# A nanobody against ArcA, one substitution at a time

The surface this nanobody covered on ArcA, the aerobic respiration control protein of Gammaproteobacteria, was a patch of short strands and loops beside an acidic C-terminal tail. It offered many carboxylates, several exposed backbone groups and a lysine.

Target sequence: MTTSPNRFNPRELTIRARNLLSRTMNLGTVSEERRSVESYKFNGWELDINSRSLIGPDGEQYKLPRSEFRAMLHFCENPGKIQSRAELLKKMTGRELKPHDRTVDVTIRRIRKHFESTPDTPEIIATIHGEGYRFCGDLED

Starting nanobody: QVQLQESGGGLVQAGGSLRLSCAASGSPVYLYDTTWYRQAPGKQREWVATMTDRGRTYYASSVEGRFTLSRDNAKNTVYLQMNSLKPEDTAVYYCNLRRSILQYWGQGTQVTVSS

All structures and binding effects described here came from computation, not from experiments. Numbering runs sequentially along each chain and follows no antibody scheme. Each mutant carried one substitution in the binder and was compared with the reference, the best design up to that point.

At the start, the binder's CDR2 loop lay against the target's tail and Lys41. CDR1 also reached Lys41, CDR3 met the target's Glu46, Asp48 and Ile55, and framework residues touched nearby loops.

## p.Arg56Ile

Isoleucine at CDR2 position 56 was predicted to weaken binding greatly. The arginine had formed a salt bridge with the target's Asp138 and rested against Glu140, whereas the mutant had no reliable placement. A short, branched hydrocarbon probably suited this polar tail poorly.

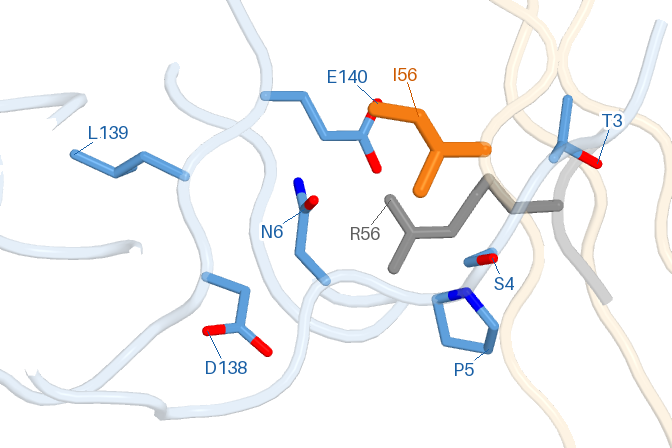
The p.Arg56Ile site near target Asp138 and Glu140, with the old side chain in gray, the new one in orange and target residues in blue. In every panel, a dashed line is a polar contact in that particular model; the text follows the consensus of the predictions, so the two can differ.

## p.Arg56Tyr

With tyrosine here, the modelled interface improved, and this mutant became the reference. Tyr56 gave up the salt bridge to the target's Asp138, stayed against Glu140 and hydrogen-bonded to the backbone of Asp141, while the binder's Arg54 lost its own bond to that backbone. A broad ring with a polar tip apparently fitted the tail better than a positive charge did.

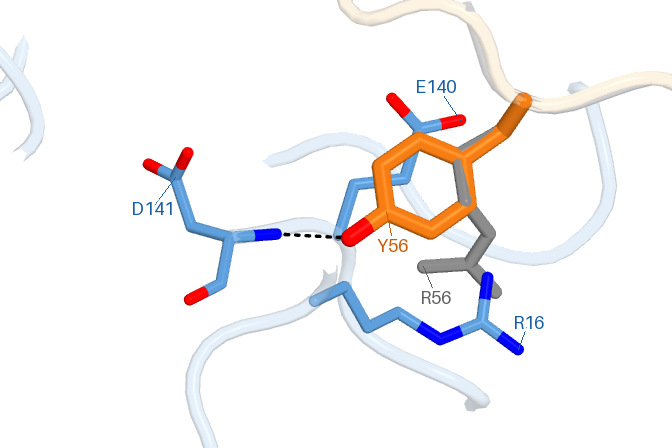
The p.Arg56Tyr site near target Glu140 and Asp141, with the old binder laid onto the new pose.

## p.Arg54Asn

Asparagine at CDR2 position 54 made the binder much less likely to bind, by the model. Arg54 had leaned on the target's Lys41 and Asp141, despite sharing the lysine's charge. The mutant found no dependable pose, perhaps because asparagine lacked the reach.

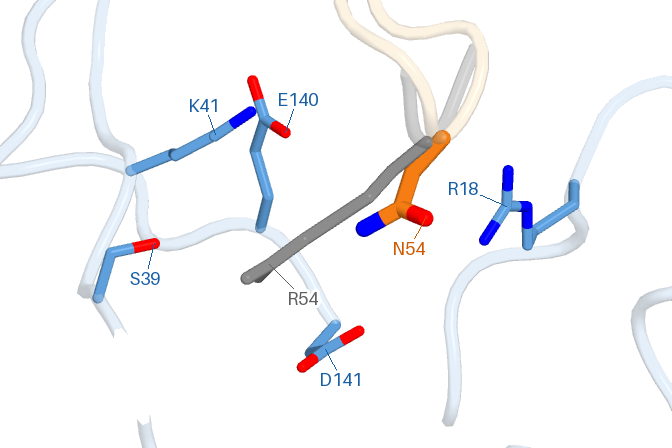
The p.Arg54Asn mutant laid onto the earlier pose, near target Lys41 and Asp141.

## p.Arg54Val

Valine was also expected to hurt badly. It removed the like charge beside the target's Lys41, yet the complex could not be modelled with confidence. Arginine's contacts with Lys41 and Asp141 seemed to outweigh any repulsion.

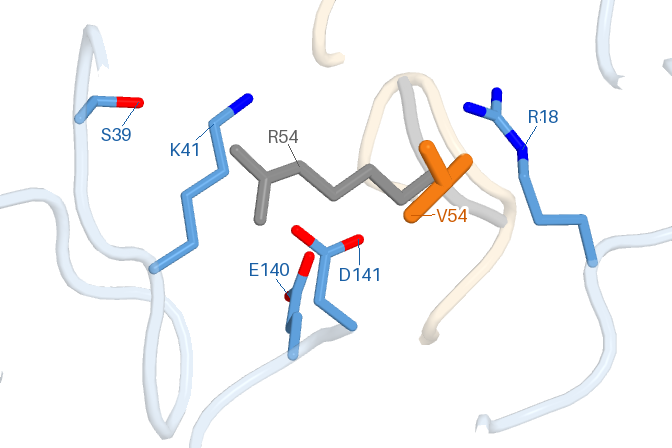
The p.Arg54Val mutant laid onto the earlier pose, near target Lys41 and Asp141.

## p.Tyr58Met

The modelled interface deteriorated sharply with methionine at CDR2 position 58. Tyr58 had covered the target's Asn43, Gly44 and Glu140, and hydrogen-bonded to that glutamate. Methionine offered neither a flat ring nor a hydroxyl, which may explain why no convincing pose emerged.

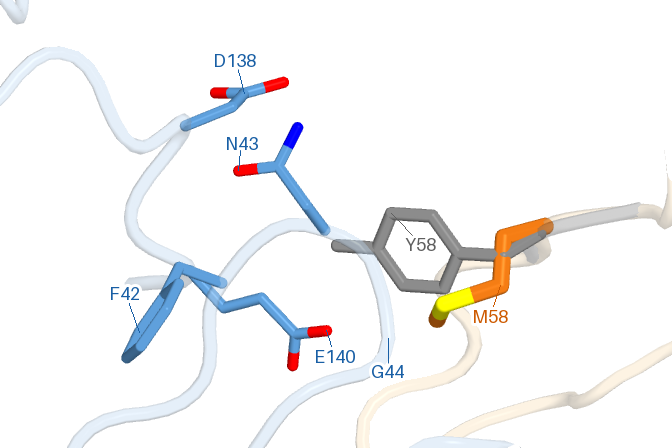
The p.Tyr58Met mutant laid onto the earlier pose, near target Asn43, Gly44 and Glu140.

## p.Asp53Glu

Lengthening CDR2's Asp53 to glutamate was predicted to weaken binding. The salt bridge with the target's Lys41 survived, but the binder shifted and its Tyr56 lost the hydrogen bond to the target's Asp141 backbone. The extra methylene probably preserved the charge pair at the expense of the surrounding fit.

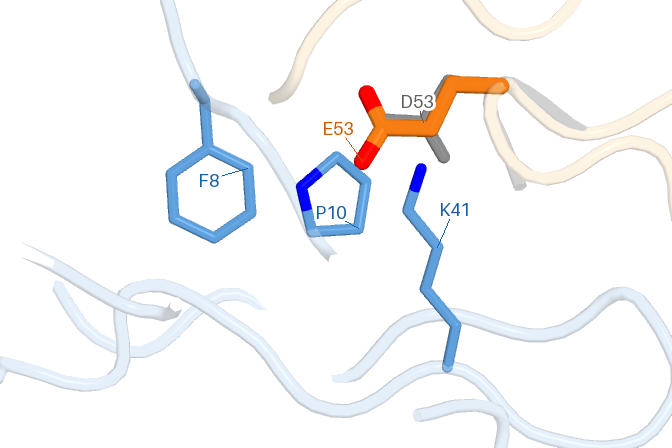
The p.Asp53Glu site near target Lys41, with the old binder laid onto the new pose.

## p.Tyr58Gln

Glutamine at position 58 left the binder far less likely to bind, by the model. Tyrosine's contacts with the target's Asn43, Gly44 and Glu140 gave way to an uncertain pose. Since glutamine can donate hydrogen bonds, polarity alone seemed insufficient without the ring's shape and reach.

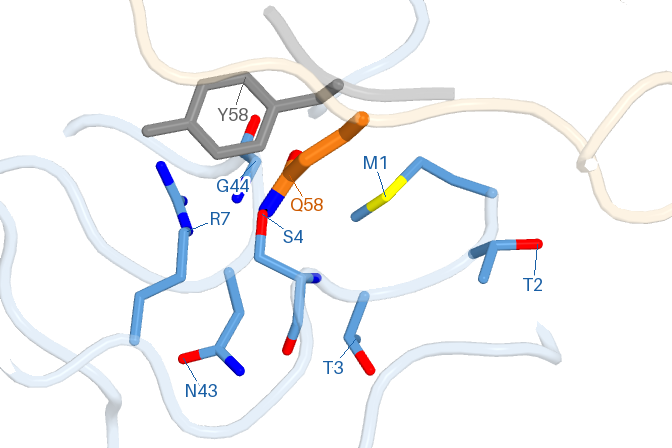
The p.Tyr58Gln site, with target Asn43, Gly44 and several N-terminal residues.

## p.Gly55Asp

Aspartate at CDR2 position 55 was expected to help, and it joined Tyr56 in the new reference. The pose shifted, but neither glycine nor aspartate touched the target consistently, so the contacts did not explain the gain. An effect on the loop's shape was one possibility.

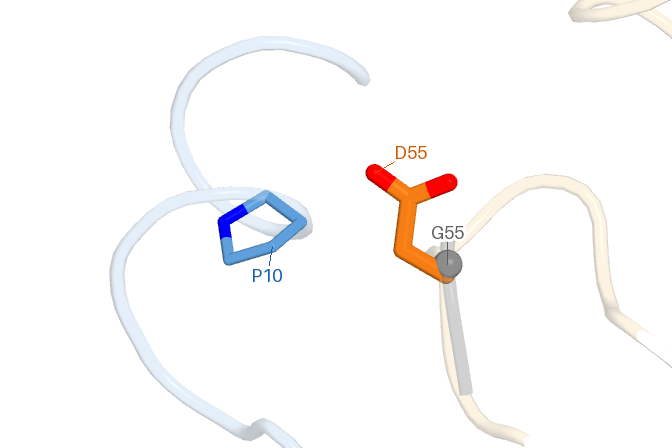
The p.Gly55Asp site near target Pro10, with the old binder laid onto the new pose.

## p.Asp53Arg

Reversing the charge at position 53 was predicted to weaken binding severely. Aspartate had paired with the target's Lys41, and the mutant had no trustworthy pose. Arginine presumably replaced that attraction with repulsion and added bulk.

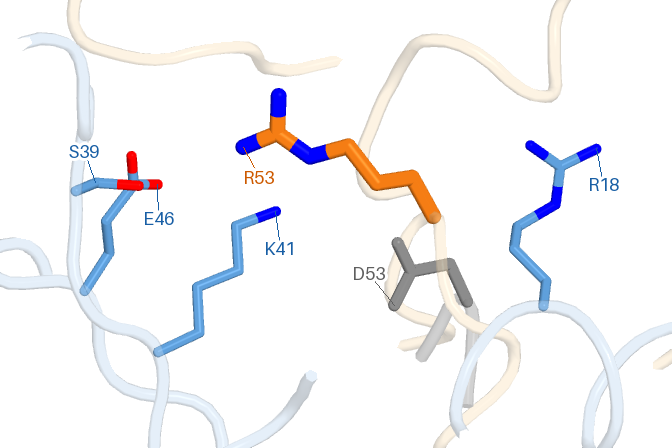
The p.Asp53Arg site, with target Arg18, Ser39, Lys41 and Glu46.

## p.Ile101Ser

Serine at CDR3 position 101 made the modelled interface deteriorate. Ile101 had nestled against the target's Gln61 and hydrogen-bonded to it through its own backbone. Serine kept no lasting contact, and the binder moved. The larger nonpolar side chain may have held that backbone in place.

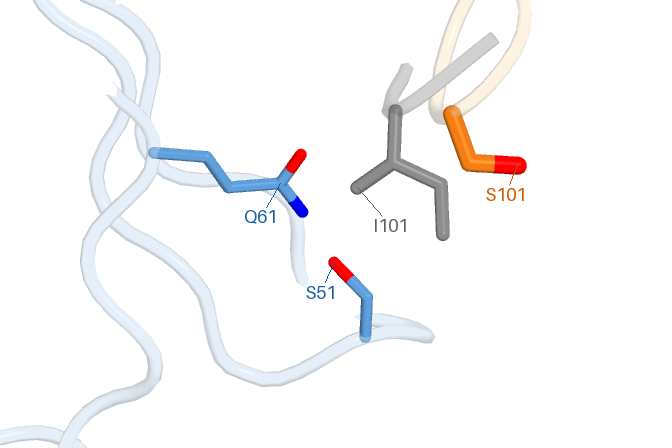
The p.Ile101Ser site, with target Ser51 and Gln61.

## p.Asp55Glu

Glutamate at position 55 was expected to hurt. Like aspartate, it made no persistent target contact, but the pose shifted and the binder's Arg54 left the target's Lys41. With the charge unchanged, side-chain length seemed to matter indirectly, perhaps through loop geometry.

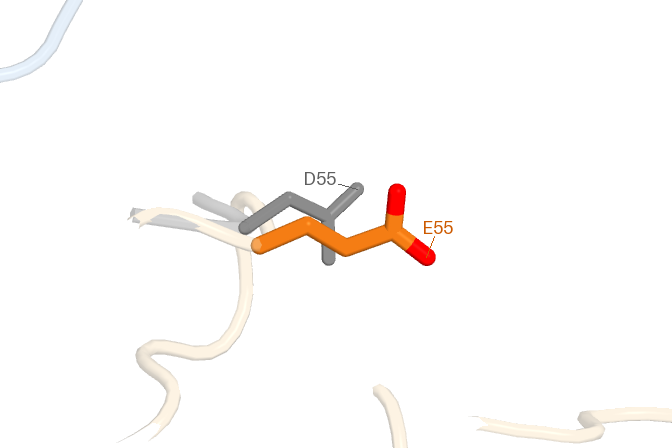
The p.Asp55Glu site, with the old binder laid onto the new pose and no target residue close enough to draw.

## p.Asp53Gly

Glycine at position 53 brought a large drop in predicted binding. The salt bridge to the target's Lys41 disappeared and the binder shifted. Its Arg54 moved from Lys41 to Asp141, and its Ile101 no longer rested on the target's Gln61. Changes as far away as CDR3 suggested that Asp53 helped position the whole binder.

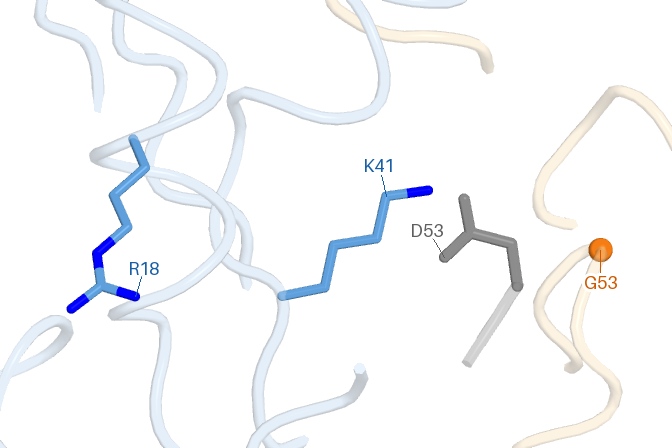
The p.Asp53Gly site, with target Arg18 and Lys41.

## p.Ile101Asn

With asparagine at position 101, the binder was much less likely to bind, by the model. Isoleucine's contacts with the target's Gln61 vanished, the pose changed, and the binder's Arg54 stopped packing against the target's Lys41. Asparagine is closer to isoleucine in size than serine is, so nonpolar character probably mattered as well as bulk.

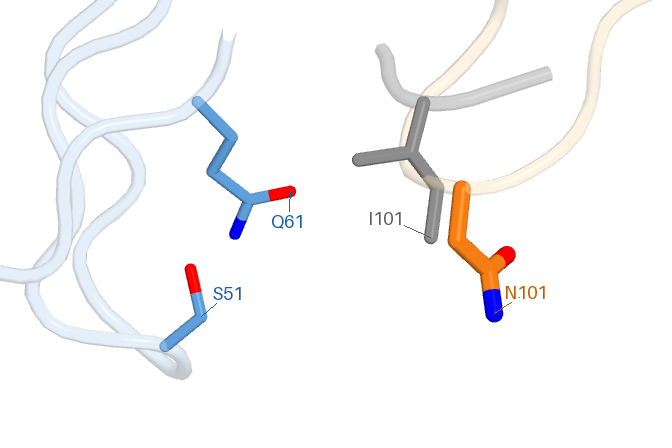
The p.Ile101Asn site, with target Ser51 and Gln61.

## p.Tyr56Arg

Restoring arginine at position 56, now beside Asp55, was predicted to weaken binding substantially. In a shifted pose, it regained the salt bridge to the target's Asp138 and still lay against Glu140, but lacked tyrosine's bond to the Asp141 backbone. Tyrosine was thus favored with either glycine or aspartate next door.

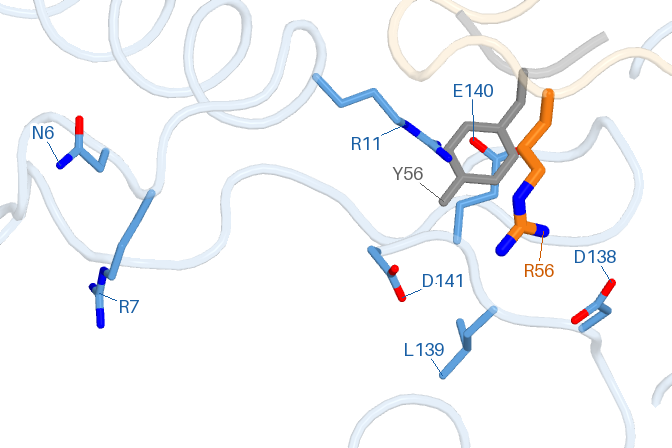
The p.Tyr56Arg site, with target Asp138, Glu140 and Asp141.

## p.Asp53Ser

The modelled interface deteriorated markedly with serine at position 53. A hydrogen bond to the target's Lys41 replaced the salt bridge, and the binder shifted. Together, the variants here suggested a need for both negative charge and a short side chain.

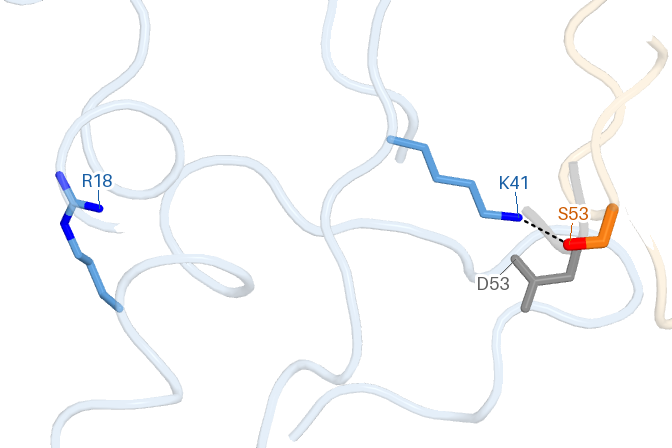
The p.Asp53Ser site, with target Arg18 and Lys41.

## p.Tyr56Glu

Glutamate at position 56 was expected to hurt greatly. Tyrosine had contacted the target's Glu140 and Asp141, while the mutant settled into no credible pose. A carboxylate was probably repelled by the acidic tail, and could not donate a hydrogen bond to its backbone.

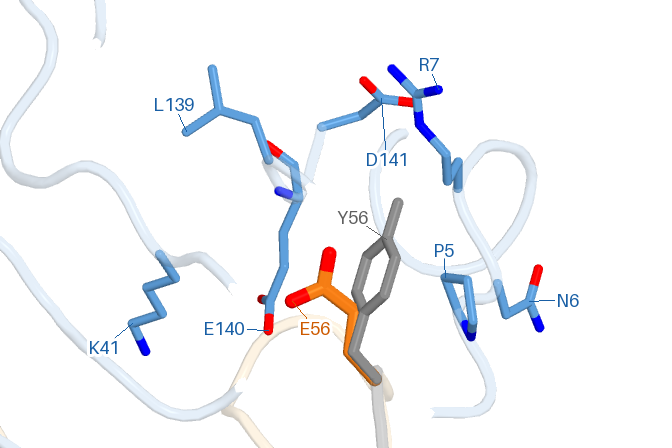
The p.Tyr56Glu mutant laid onto the earlier pose, near target Glu140 and Asp141.

## p.Arg54Met

Methionine at position 54 was predicted to weaken binding considerably. In the reference, Arg54 lay along the target's Lys41 and hydrogen-bonded to both the side chain and backbone of Ser39. The mutant could not be placed reliably, suggesting that length was not enough without arginine's charged, hydrogen-bonding tip.

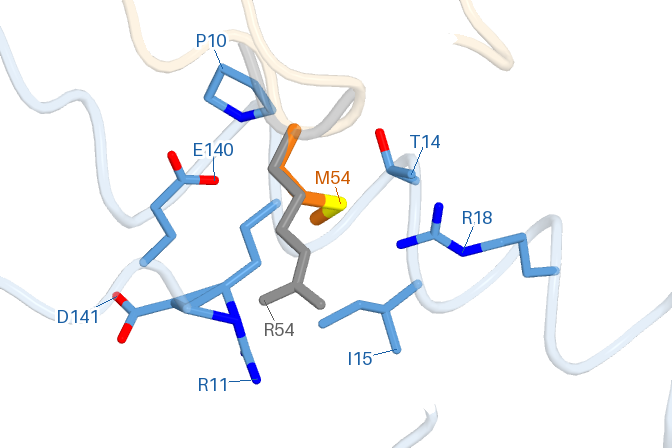
The p.Arg54Met mutant laid onto the earlier pose, near target Arg18, Glu140 and Asp141.

## The final design

The best design combined p.Arg56Tyr and p.Gly55Asp. It was far more likely to bind than the starting nanobody, by the model, although confidence in its interface was only moderate.

Final nanobody: QVQLQESGGGLVQAGGSLRLSCAASGSPVYLYDTTWYRQAPGKQREWVATMTDRDYTYYASSVEGRFTLSRDNAKNTVYLQMNSLKPEDTAVYYCNLRRSILQYWGQGTQVTVSS

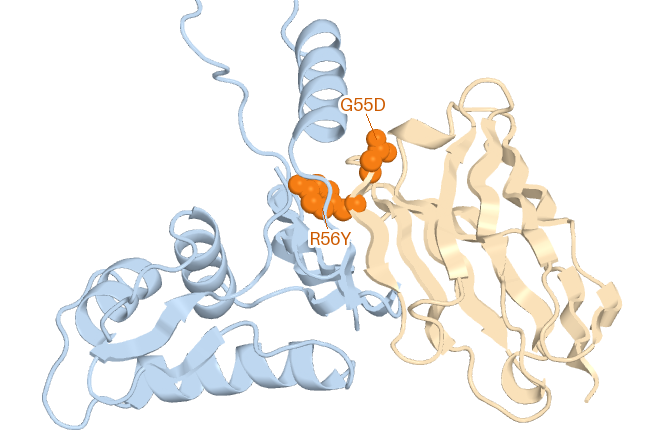
The final complex, with the target in pale blue, the binder in pale orange and the side chains that differ from the start as orange spheres.

## What this surface wants from a binder

The predictions favored a precise arrangement in the binder's CDR2. Position 53 needed a short acid to pair with the target's Lys41, and position 54 an arginine reaching Ser39. Tyrosines at 56 and 58 supplied rings against the target's Glu140 and hydrogen bonds to the tail. Aspartate was preferred at 55 despite having no stable contact. In CDR3, nonpolar isoleucine at 101 suited the target's Gln61.

Other contacts were present but never tested by substitution. The binder's Asp33 and Arg98 formed salt bridges with the target's Lys41 and Glu46, respectively. Its Thr52, Ser61 and Ser100 hydrogen-bonded to the target's Glu140, Asp120 and Asp48, while framework Tyr37 and Trp47 met the loop around the target's Pro57.

The predictions argued against lengthening either CDR2 aspartate, removing or reversing the charge at 53, replacing Arg54 or either CDR2 tyrosine, and putting small polar residues at 101. Charge matching alone was a poor guide: the favored design gave up a salt bridge to the acidic tail and kept an arginine beside a lysine.